Researcher: The surface to cover lies on a small helical protein, the helix-turn-helix type 3 domain protein from Candidatus Magnetomorum sp. HK-1. The binder is a nanobody. What should a reader know before we start?

Modeller: Every structure and outcome here is calculated, not measured, so whether any of these designs really binds is unknown.

Researcher: Here are the two chains, each numbered sequentially from its first residue.

Target: MTSAQIQYELKRKGVSQKDIAKRCDVSATTISKVINHSMISHRIMKAIANAIDKDYKSVFSDYYENSV

Starting nanobody: QVQLQESGGGLVQAGGSLRLSCAASGRAISLYDIGWFRQAPGKEREFVAAINWLLGDTKYVDSVKGRFTISRDNSKNTVYLEMNSLKPEDTAVYYCGAGRDPDRRWDLEGAYDYWGQGTQVTVSS

Folding the sequences together gives this model.
């Protein structure tokens, strides 16, 4: 998923990047970097995907795999 | 605001299995910790298991480790408690709770702001 798609889904769920940062004990900048594909973190990618009710390998498929 | 509904309780023989469900509804439910507690007649409510929805981390009371498994299904907004090798001492009303405690004190009732009405589990010998 693109950064814009991820941000749309977060807004739909009523979950802010700051909320995720607080629950993960990281900075909001760290969350932003992972959403924008600027940083790789398995833990944070899973958290973002769980916040939007999607599989993390599907959300971040460009990193994990582009095929089924 | 979060609403919780337990289901899946019943009567089972010792050594049997049950799966409890905690159906959650509310905005931003993924930011909550979900915990299972149980209360036998005449006793205080005790911690059983908890899961951090967002991170998937879990905690169990020692007496259920290896027998009980907590999990979540994001597509159904539901947390499950799989209970195997059930014993008569597991007989209780099981409650699920939801909370956003900053210190993540998962084993404390006070860490949870919302509760279900409970489901009865009865284990016969």
């Amino acid at each position: 998923m693109t950064s814009a798609q991820i941000q749309y889904e977060l807004k739909r769920k009523g979950v802010s990047q700051k909320d995720i940062a607080k629950r993960c004990d990281v900075s909001a900048t760290t969350i932003s970097k992972v959403i924008n594909h600027s940083m790789i973190s398995h833990r944070i990618m899973k958290a973002i995907a769980n916040a939007i009710d999607k599989d993390y390998k599907s959300v971040f498929s460009d990193y994990y795999e582009n095929s089924v | 605001q979060v609403q919780l509904q337990e289901s899946g309780g019943g009567l089972v023989q010792a050594g049997g299995s049950l799966r409890l469900s905690c159906a959650a509804s509310g905005r931003a439910i993924s930011l909550y910790d979900i915990g299972w507690f149980r209360q036998a007649p005449g006793k205080e409510r005790e911690f059983v298991a908890a899961i951090n929805w967002l991170l998937g981390d879990t905690k169990y009371v020692d007496s259920v480790k290896g027998r009980f498994t907590i999990s979540r299904d994001n597509s159904k907004n539901t947390v499950y408690l799989e209970m195997n090798s059930l014993k008569p001492e597991d007989t209780a009303v099981y409650y699920c709770g939801a909370g956003r405690d900053p210190d993540r004190r998962w084993d404390l009732e006070g860490a949870y702001d919302y509760w279900g009405q409970g489901t009865q589990v009865t284990v016969s010998s």

Modeller: The covered patch is mostly helical. It mixes positive charge (Lys11, Arg12, Lys13, Lys22, Arg23) with small or greasy residues (Ile20, Cys24, Ala47, Ala51), plus Gly14, Val15 and Asp53 in loops. In the starting model, the nanobody's Leu54 sits on target Ile20, Arg23, Ala47 and Ala51, while its Asp33 forms a salt bridge with target Arg23. Binder Arg100 pairs with target Asp19.

Researcher: Step 1 is a single replacement in CDR3, L108R. Does it undermine what the starting design already does well against the target?

Modeller: No, it is predicted to build on it, with a plain improvement, so L108R is carried forward. Neither Leu108 nor Arg108 holds a steady contact with the target. The one recorded gain is elsewhere in CDR3, where binder Pro102 now packs against target Lys22. How a change at 108 brings that about isn't clear from the contacts.

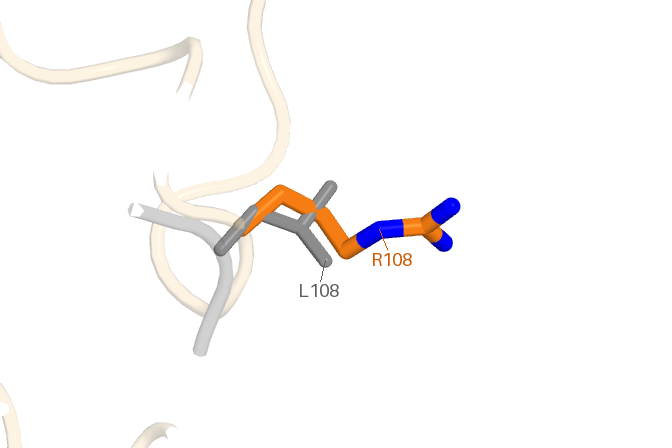
L108R in CDR3, with the old side chain in gray and the new one in orange; the target is blue, but none of its residues is close enough to be drawn. The close-ups each come from a single predicted structure, whose polar contacts are dashed; only those that persist from model to model count as bonds in the text.

Researcher: Step 2 is D33P, in CDR1. Does it disrupt the binder's association with the target?

Modeller: Yes, association is predicted to be disrupted, and by a large margin, so Asp33 stays. Asp33 forms a salt bridge with target Arg23, and the model finds no reliable placement for the proline variant. Proline carries no charge to offer Arg23 and also stiffens the chain, which may be why it fares so badly.

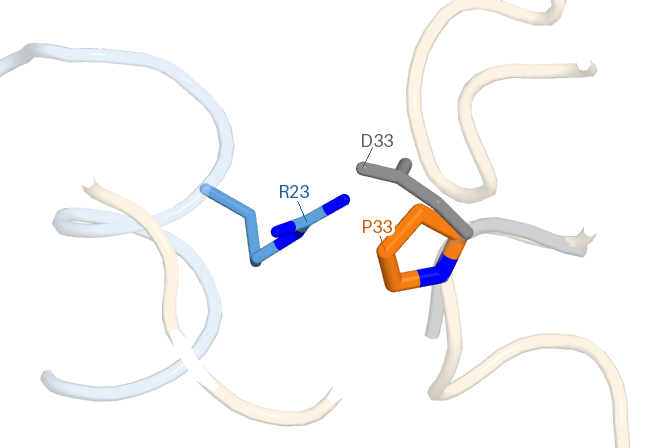
D33P, laid onto the earlier design's pose, beside target Arg23.

Researcher: Step 3 combines three CDR1 replacements: R27H, S30R and D33V. Could they boost the avidity of the binder for the target?

Modeller: No, they likely reduce binding, and the predicted loss is large. The best design so far is unchanged. In it, the Arg27 side chain hydrogen-bonds to the backbone of target Lys11 and Arg12, Ser30 lightly touches Val15, Asn50 and Ala51, and Asp33 pairs with Arg23. The triple variant has no dependable pose. Valine cannot replace the charge of Asp33, which may contribute, but the three effects can't be separated.

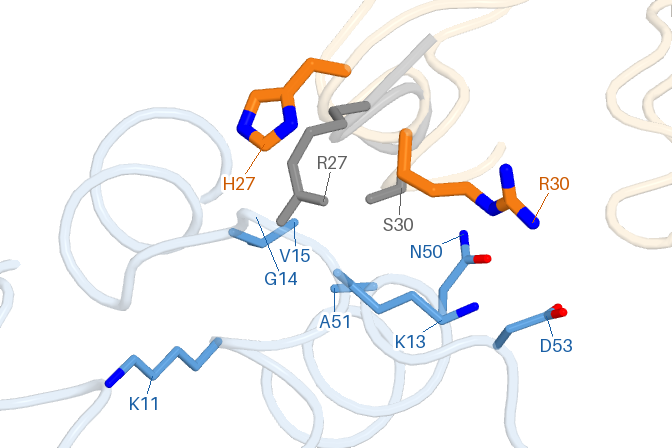
R27H and S30R near target Lys11, Lys13, Gly14, Val15, Asn50, Ala51 and Asp53.

Researcher: Step 4 brings R27W and L31D in CDR1 together with L54S in CDR2. Does this set undermine what the best design so far already does well?

Modeller: Yes, it is predicted to undermine it severely, and none of the three is kept. Leu31 packs on target Val15 and Asp19, and its backbone hydrogen-bonds to Arg23. Leu54 covers Ile20, Arg23, Ala47 and Ala51, with a backbone hydrogen bond to Asn50. The variant's placement can't be trusted. Aspartate and serine are both polar where leucine was greasy, a plausible cause, though the blame remains shared with R27W.

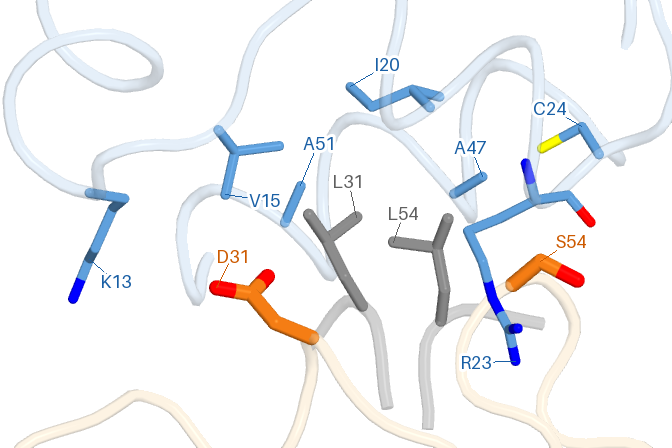
L31D and L54S, laid onto the earlier design's pose, near target Lys13, Val15, Ile20, Arg23, Cys24, Ala47 and Ala51.

Researcher: Step 5 is one CDR1 replacement, A28L. Does it disrupt association with the target?

Modeller: Yes, association is predicted to be strongly disrupted, so Ala28 remains. Ala28 and target Lys13 are joined by a hydrogen bond between their backbones. Leucine could in principle make the same bond, yet the model settles on no convincing pose. The larger side chain may simply not fit so close to the target.

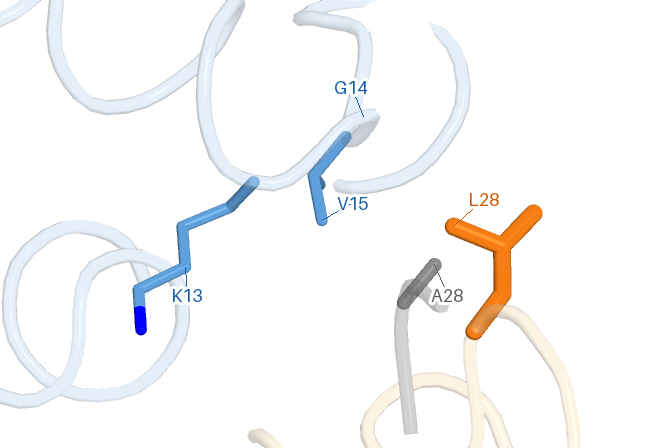
A28L near target Lys13, Gly14 and Val15.

Researcher: Step 6 pairs R27K in CDR1 with L54F in CDR2. Could the pair boost the binder's avidity?

Modeller: No, it likely reduces binding, again by a wide margin, and the best design so far stands. Arg27's side chain reaches the backbone of Lys11 and Arg12, while Leu54 fills the patch around Ile20, Arg23, Ala47 and Ala51. Lysine keeps the positive charge and phenylalanine stays greasy, so losing either property can't be the explanation. Phenylalanine's bulk is one possible cause, but the pair doesn't isolate it.

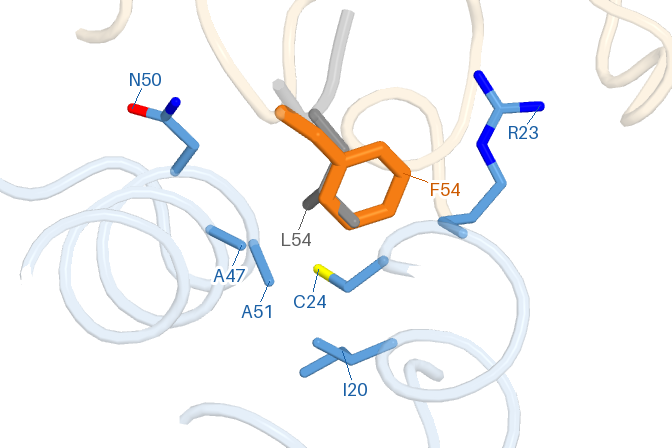
L54F near target Ile20, Arg23, Cys24, Ala47, Asn50 and Ala51.

Researcher: Step 7 makes three replacements: S30G and L31N in CDR1, and L55Y in CDR2. Do they undermine what the best design so far does well?

Modeller: Yes, they are predicted to undermine it badly, and all three are dropped. Ser30 has only light contact with the target, Leu31 packs on Val15 and Asp19, and Leu55 packs on Cys24. No firm pose emerges for the variant. Asparagine is polar and a poor match for Leu31's greasy contact with Val15, which may matter, but any of the three could be responsible.

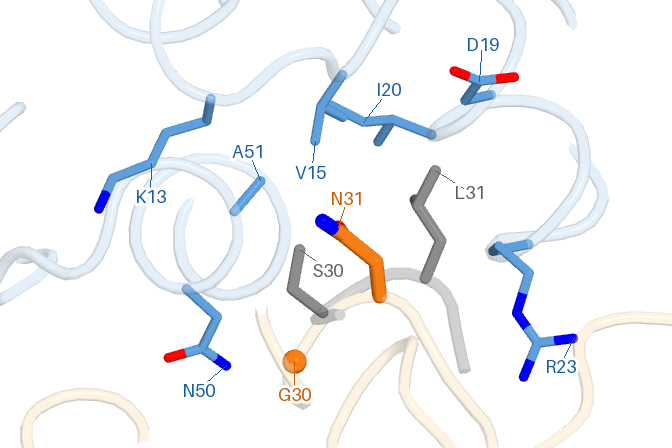
S30G and L31N, laid onto the earlier design's pose, near target Lys13, Val15, Asp19, Ile20, Arg23, Asn50 and Ala51.

Researcher: Step 8 is R100G, alone in CDR3. Does it disrupt the association?

Modeller: Yes, a large disruption is predicted, and Arg100 is retained. Its side chain forms a salt bridge with target Asp19, and its backbone hydrogen-bonds to target Arg23. The glycine variant gets no well-supported pose. With no side chain, glycine has nothing to pair with Asp19, which is the likeliest reason.

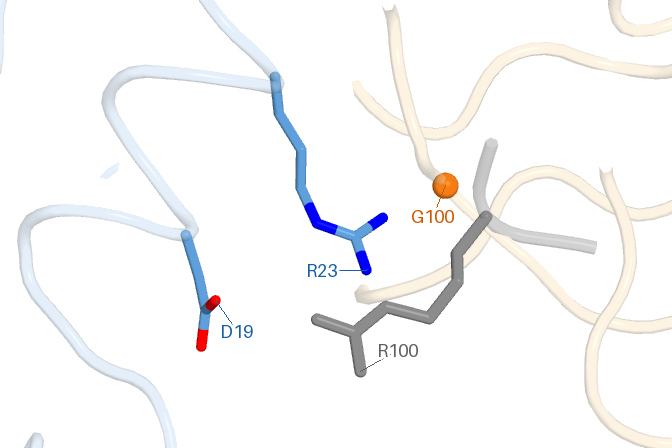
R100G near target Asp19 and Arg23.

Researcher: Step 9 is N52D, in CDR2. Could it boost avidity for the target?

Modeller: No, it likely reduces binding, plainly though not drastically, so Asn52 stays. Asn52 only grazes target Arg23, whereas Asp52 forms a salt bridge with it. Elsewhere, Leu55 leaves Cys24, and Arg100 loses both its salt bridge with Asp19 and its backbone bond to Arg23. Binder Arg104 also ends up near Arg23, like charge facing like. The new charge pair seems to cost more than it brings.

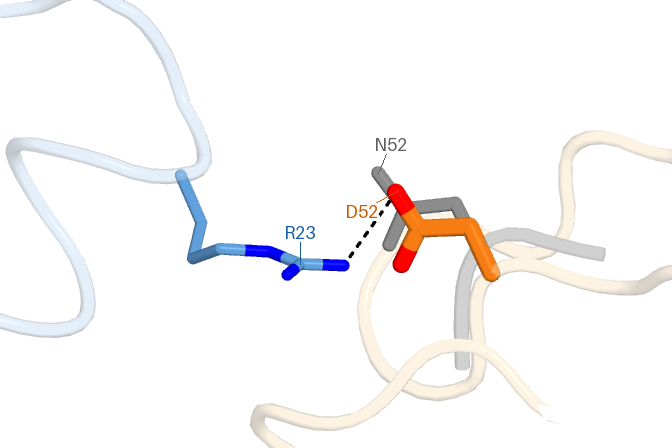
N52D beside target Arg23.

Researcher: Step 10 joins D33T in CDR1 with W53L in CDR2. Does the pair undermine what the best design so far already does well?

Modeller: No, it is predicted to build on it, a plain improvement, and both replacements are carried forward. That is surprising from the contacts alone. Thr33 has no steady contact, so the salt bridge with Arg23 is gone, and Leu53 grazes Asn50 much as Trp53 did. Leu54 loses Ile20, Leu55 loses Cys24, Asn74 loses its hydrogen bond to Asn50, and Arg100 now sits near like-charged Arg23. In return, Ser30 packs on Ala51 and framework Arg72 forms a salt bridge with Asp53. The balance doesn't clearly explain the gain, and the credit is shared. It does suggest that losing Asp33's charge isn't enough by itself to ruin a design.

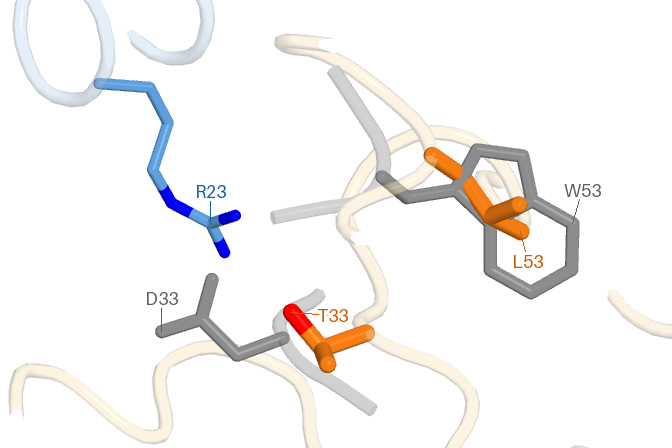
D33T and W53L, with target Arg23 drawn.

Researcher: Step 11 is W106P, in CDR3. Does it disrupt association with the target?

Modeller: Yes, association is predicted to be disrupted, to a plain degree, so Trp106 is kept. Neither residue steadily touches the target. Other contacts even look healthier: Thr33 hydrogen-bonds to Arg23, Leu54 regains Ile20, and Arg100 pairs with Asp19 instead of crowding Arg23. The contacts therefore don't account for the result.

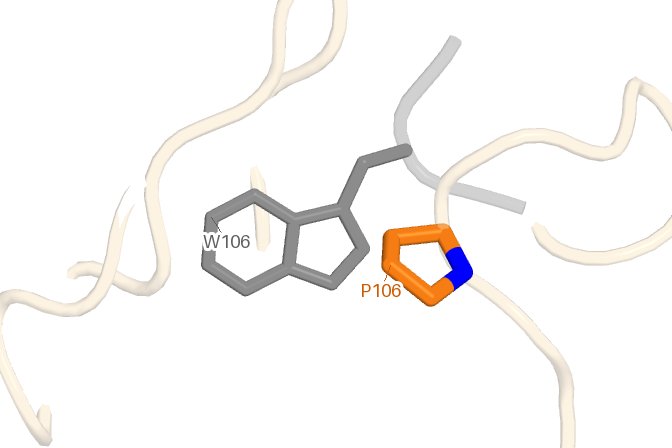
W106P in CDR3, where no target residue is close enough to be drawn.

Researcher: Step 12 takes S30N and L31I in CDR1 with L54F in CDR2. Could these boost avidity?

Modeller: No, they likely reduce binding by a large margin, and the best design so far holds. In it, Ser30 packs on Ala51 and its side chain hydrogen-bonds to that residue's backbone. Leu31 packs on Val15 and Asp19, and Leu54 on Arg23, Ala47 and Ala51. The variant has no credible pose. Isoleucine is as greasy as leucine, so lost greasiness at 31 isn't the answer. Larger side chains at 30 and 54 may crowd the surface, but the trio can't be untangled.

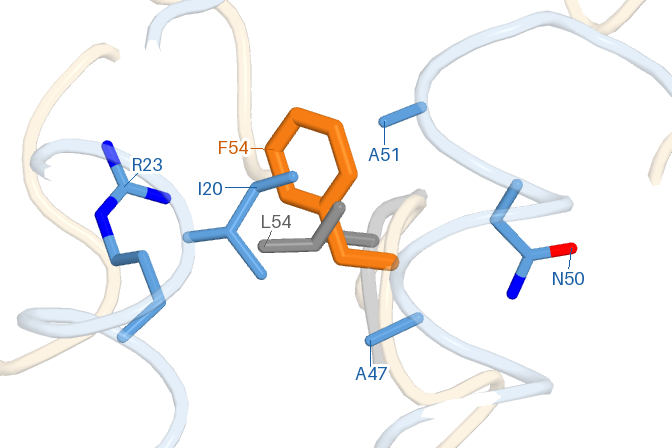
L54F, laid onto the earlier design's pose, near target Ile20, Arg23, Ala47, Asn50 and Ala51.

Researcher: Step 13 changes two CDR2 neighbors, L53N and L54V. Do they undermine what the best design so far does well?

Modeller: Yes, they are predicted to undermine it heavily, and both leucines stay. Leu53 makes slight contact with Asn50, while Leu54 packs on Arg23, Ala47 and Ala51 and its backbone bonds to Asn50. The model can't place the variant with confidence. Valine is greasy but shorter than leucine, so it may fill the patch less well; L53N could equally share the blame.

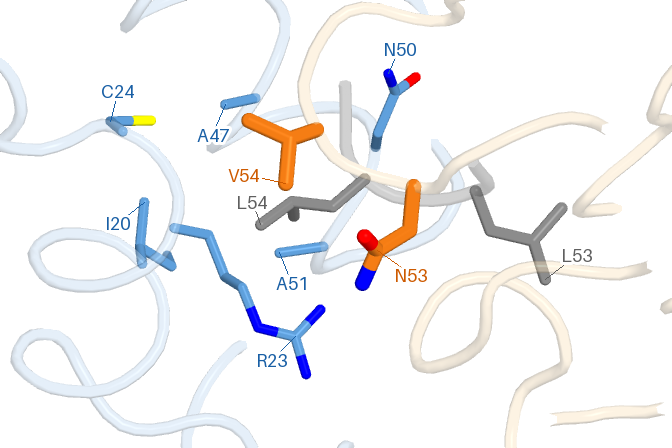
L53N and L54V, laid onto the earlier design's pose, near target Ile20, Arg23, Cys24, Ala47, Asn50 and Ala51.

Researcher: Step 14 combines I29L in CDR1 with G99N and W106P in CDR3. Does this set disrupt the association?

Modeller: No, association is predicted to be promoted, by a large margin, and all three are carried forward. None of the changed positions steadily touches the target, before or after. The differences lie elsewhere: Arg27's side chain hydrogen-bonds to the backbone of Arg12 while giving up its packing on Gly14, Leu54 regains Ile20, and Pro102 packs on Lys22. The effect looks indirect. W106P counted against the design when alone, so its value appears to depend on its company, and no single replacement earns the credit.

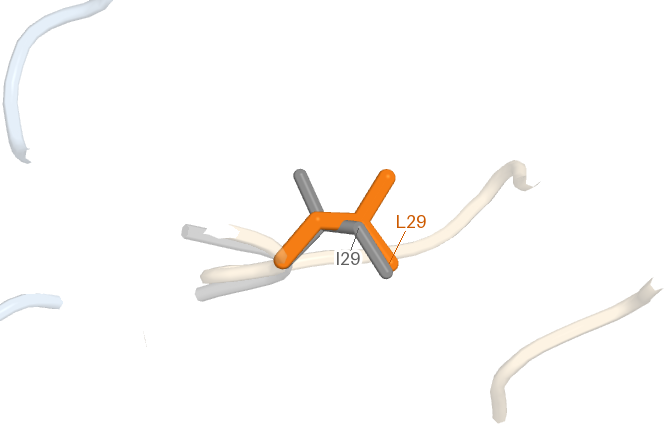
I29L in CDR1, where no target residue is close enough to be drawn.

Researcher: Step 15 is A28S with S30N, both in CDR1. Could they boost avidity?

Modeller: No, they likely reduce binding, with a large predicted loss, so Ala28 and Ser30 remain. Ala28 keeps its backbone bond to Lys13, and Ser30 packs on Ala51. The variant's pose is too uncertain to read. Serine is nearly as small as alanine, so asparagine's extra size beside Ala51 is the easier suspect, though the pair leaves that open.

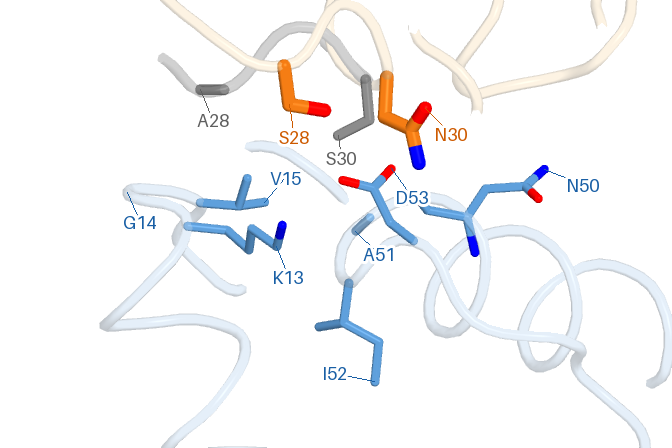
A28S and S30N, laid onto the earlier design's pose, near target Lys13, Gly14, Val15, Asn50, Ala51, Ile52 and Asp53.

Researcher: Step 16 puts L53D in CDR2 with P102F in CDR3. Does the pair undermine what the best design so far does well?

Modeller: Yes, it is predicted to undermine it greatly, and neither is kept. Leu53 only skims Asn50, but Pro102 packs on Lys22 and Arg23. No solid pose is found for the variant. Phenylalanine is much bulkier than proline and may not fit there, but L53D could also be at fault.

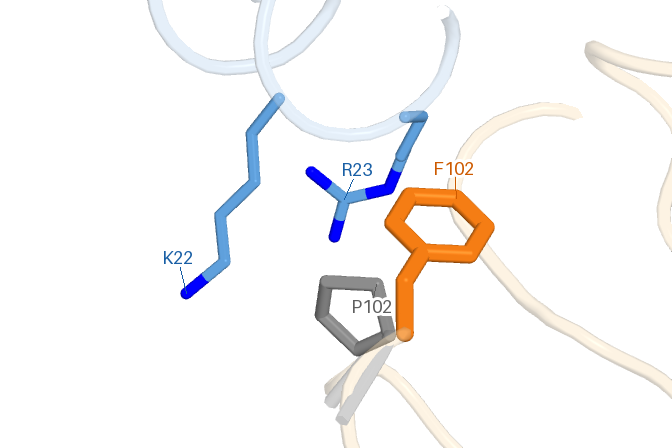
P102F, laid onto the earlier design's pose, near target Lys22 and Arg23.

Researcher: Step 17 pairs L31W in CDR1 with L54F in CDR2. Does it disrupt the binder's association?

Modeller: Yes, a large disruption is predicted, and both leucines are retained. Leu31 packs on Val15, Asp19 and Arg23 and bonds to Arg23 through its backbone; Leu54 packs on Ile20, Arg23, Ala47 and Ala51. The model gives the variant no pose worth relying on. Two bulky aromatic rings replace two leucines, so crowding is a reasonable inference, without showing which ring matters more.

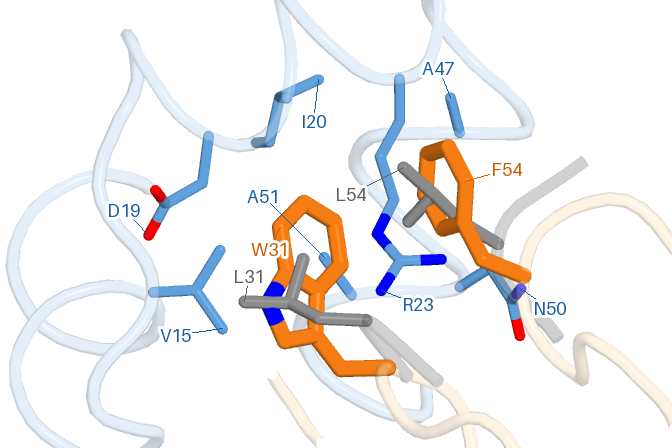
L31W and L54F near target Val15, Asp19, Ile20, Arg23, Ala47, Asn50 and Ala51.

Researcher: Which design is the overall best, then?

Modeller: The one from step 14, predicted to be far better than the start. It carries I29L, D33T, W53L, G99N, W106P and L108R.

Final nanobody: QVQLQESGGGLVQAGGSLRLSCAASGRALSLYTIGWFRQAPGKEREFVAAINLLLGDTKYVDSVKGRFTISRDNSKNTVYLEMNSLKPEDTAVYYCGANRDPDRRPDREGAYDYWGQGTQVTVSS

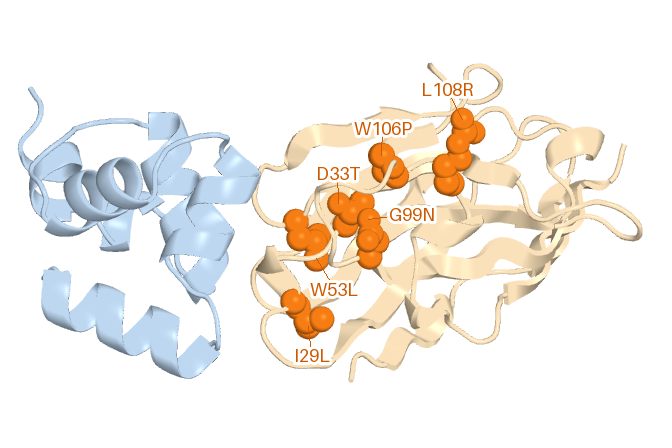
The whole final complex, with the target in pale blue, the binder in pale orange and the side chains that differ from the start as orange spheres.

Researcher: What does this target want from a binder?

Modeller: The predictions favor leucine at 31 and 54, the greasy core of the interface. Leu31 meets Val15, Asp19 and Arg23; Leu54 meets Ile20, Arg23, Ala47 and Ala51. Polar, shorter and aromatic substitutes all appear in failed designs, though always alongside other replacements.

Around that core, small residues suit 28 and 30. Leucine at 28 fails alone; the evidence against other choices at 30 is all from combinations. Arg27 is best left in place, since its side chain reaches the backbone of Arg12, and histidine, tryptophan and lysine occur only in losing sets. In CDR3, Arg100 is worth keeping, as glycine fails alone, even though its salt bridge with Asp19 is absent from the final model. Pro102 packs on Lys22 and Arg23, and Asp103, never varied, forms a salt bridge with Lys22.

Researcher: And what should be avoided?

Modeller: Proline at 33, and the assumption that any added charge pair helps: N52D gains one with Arg23 and still ranks worse. Asp33's own salt bridge proves dispensable when threonine arrives with W53L. Finally, positions off the interface deserve attention. L108R helps alone, and I29L, G99N and W106P help as a set, without steady target contacts of their own.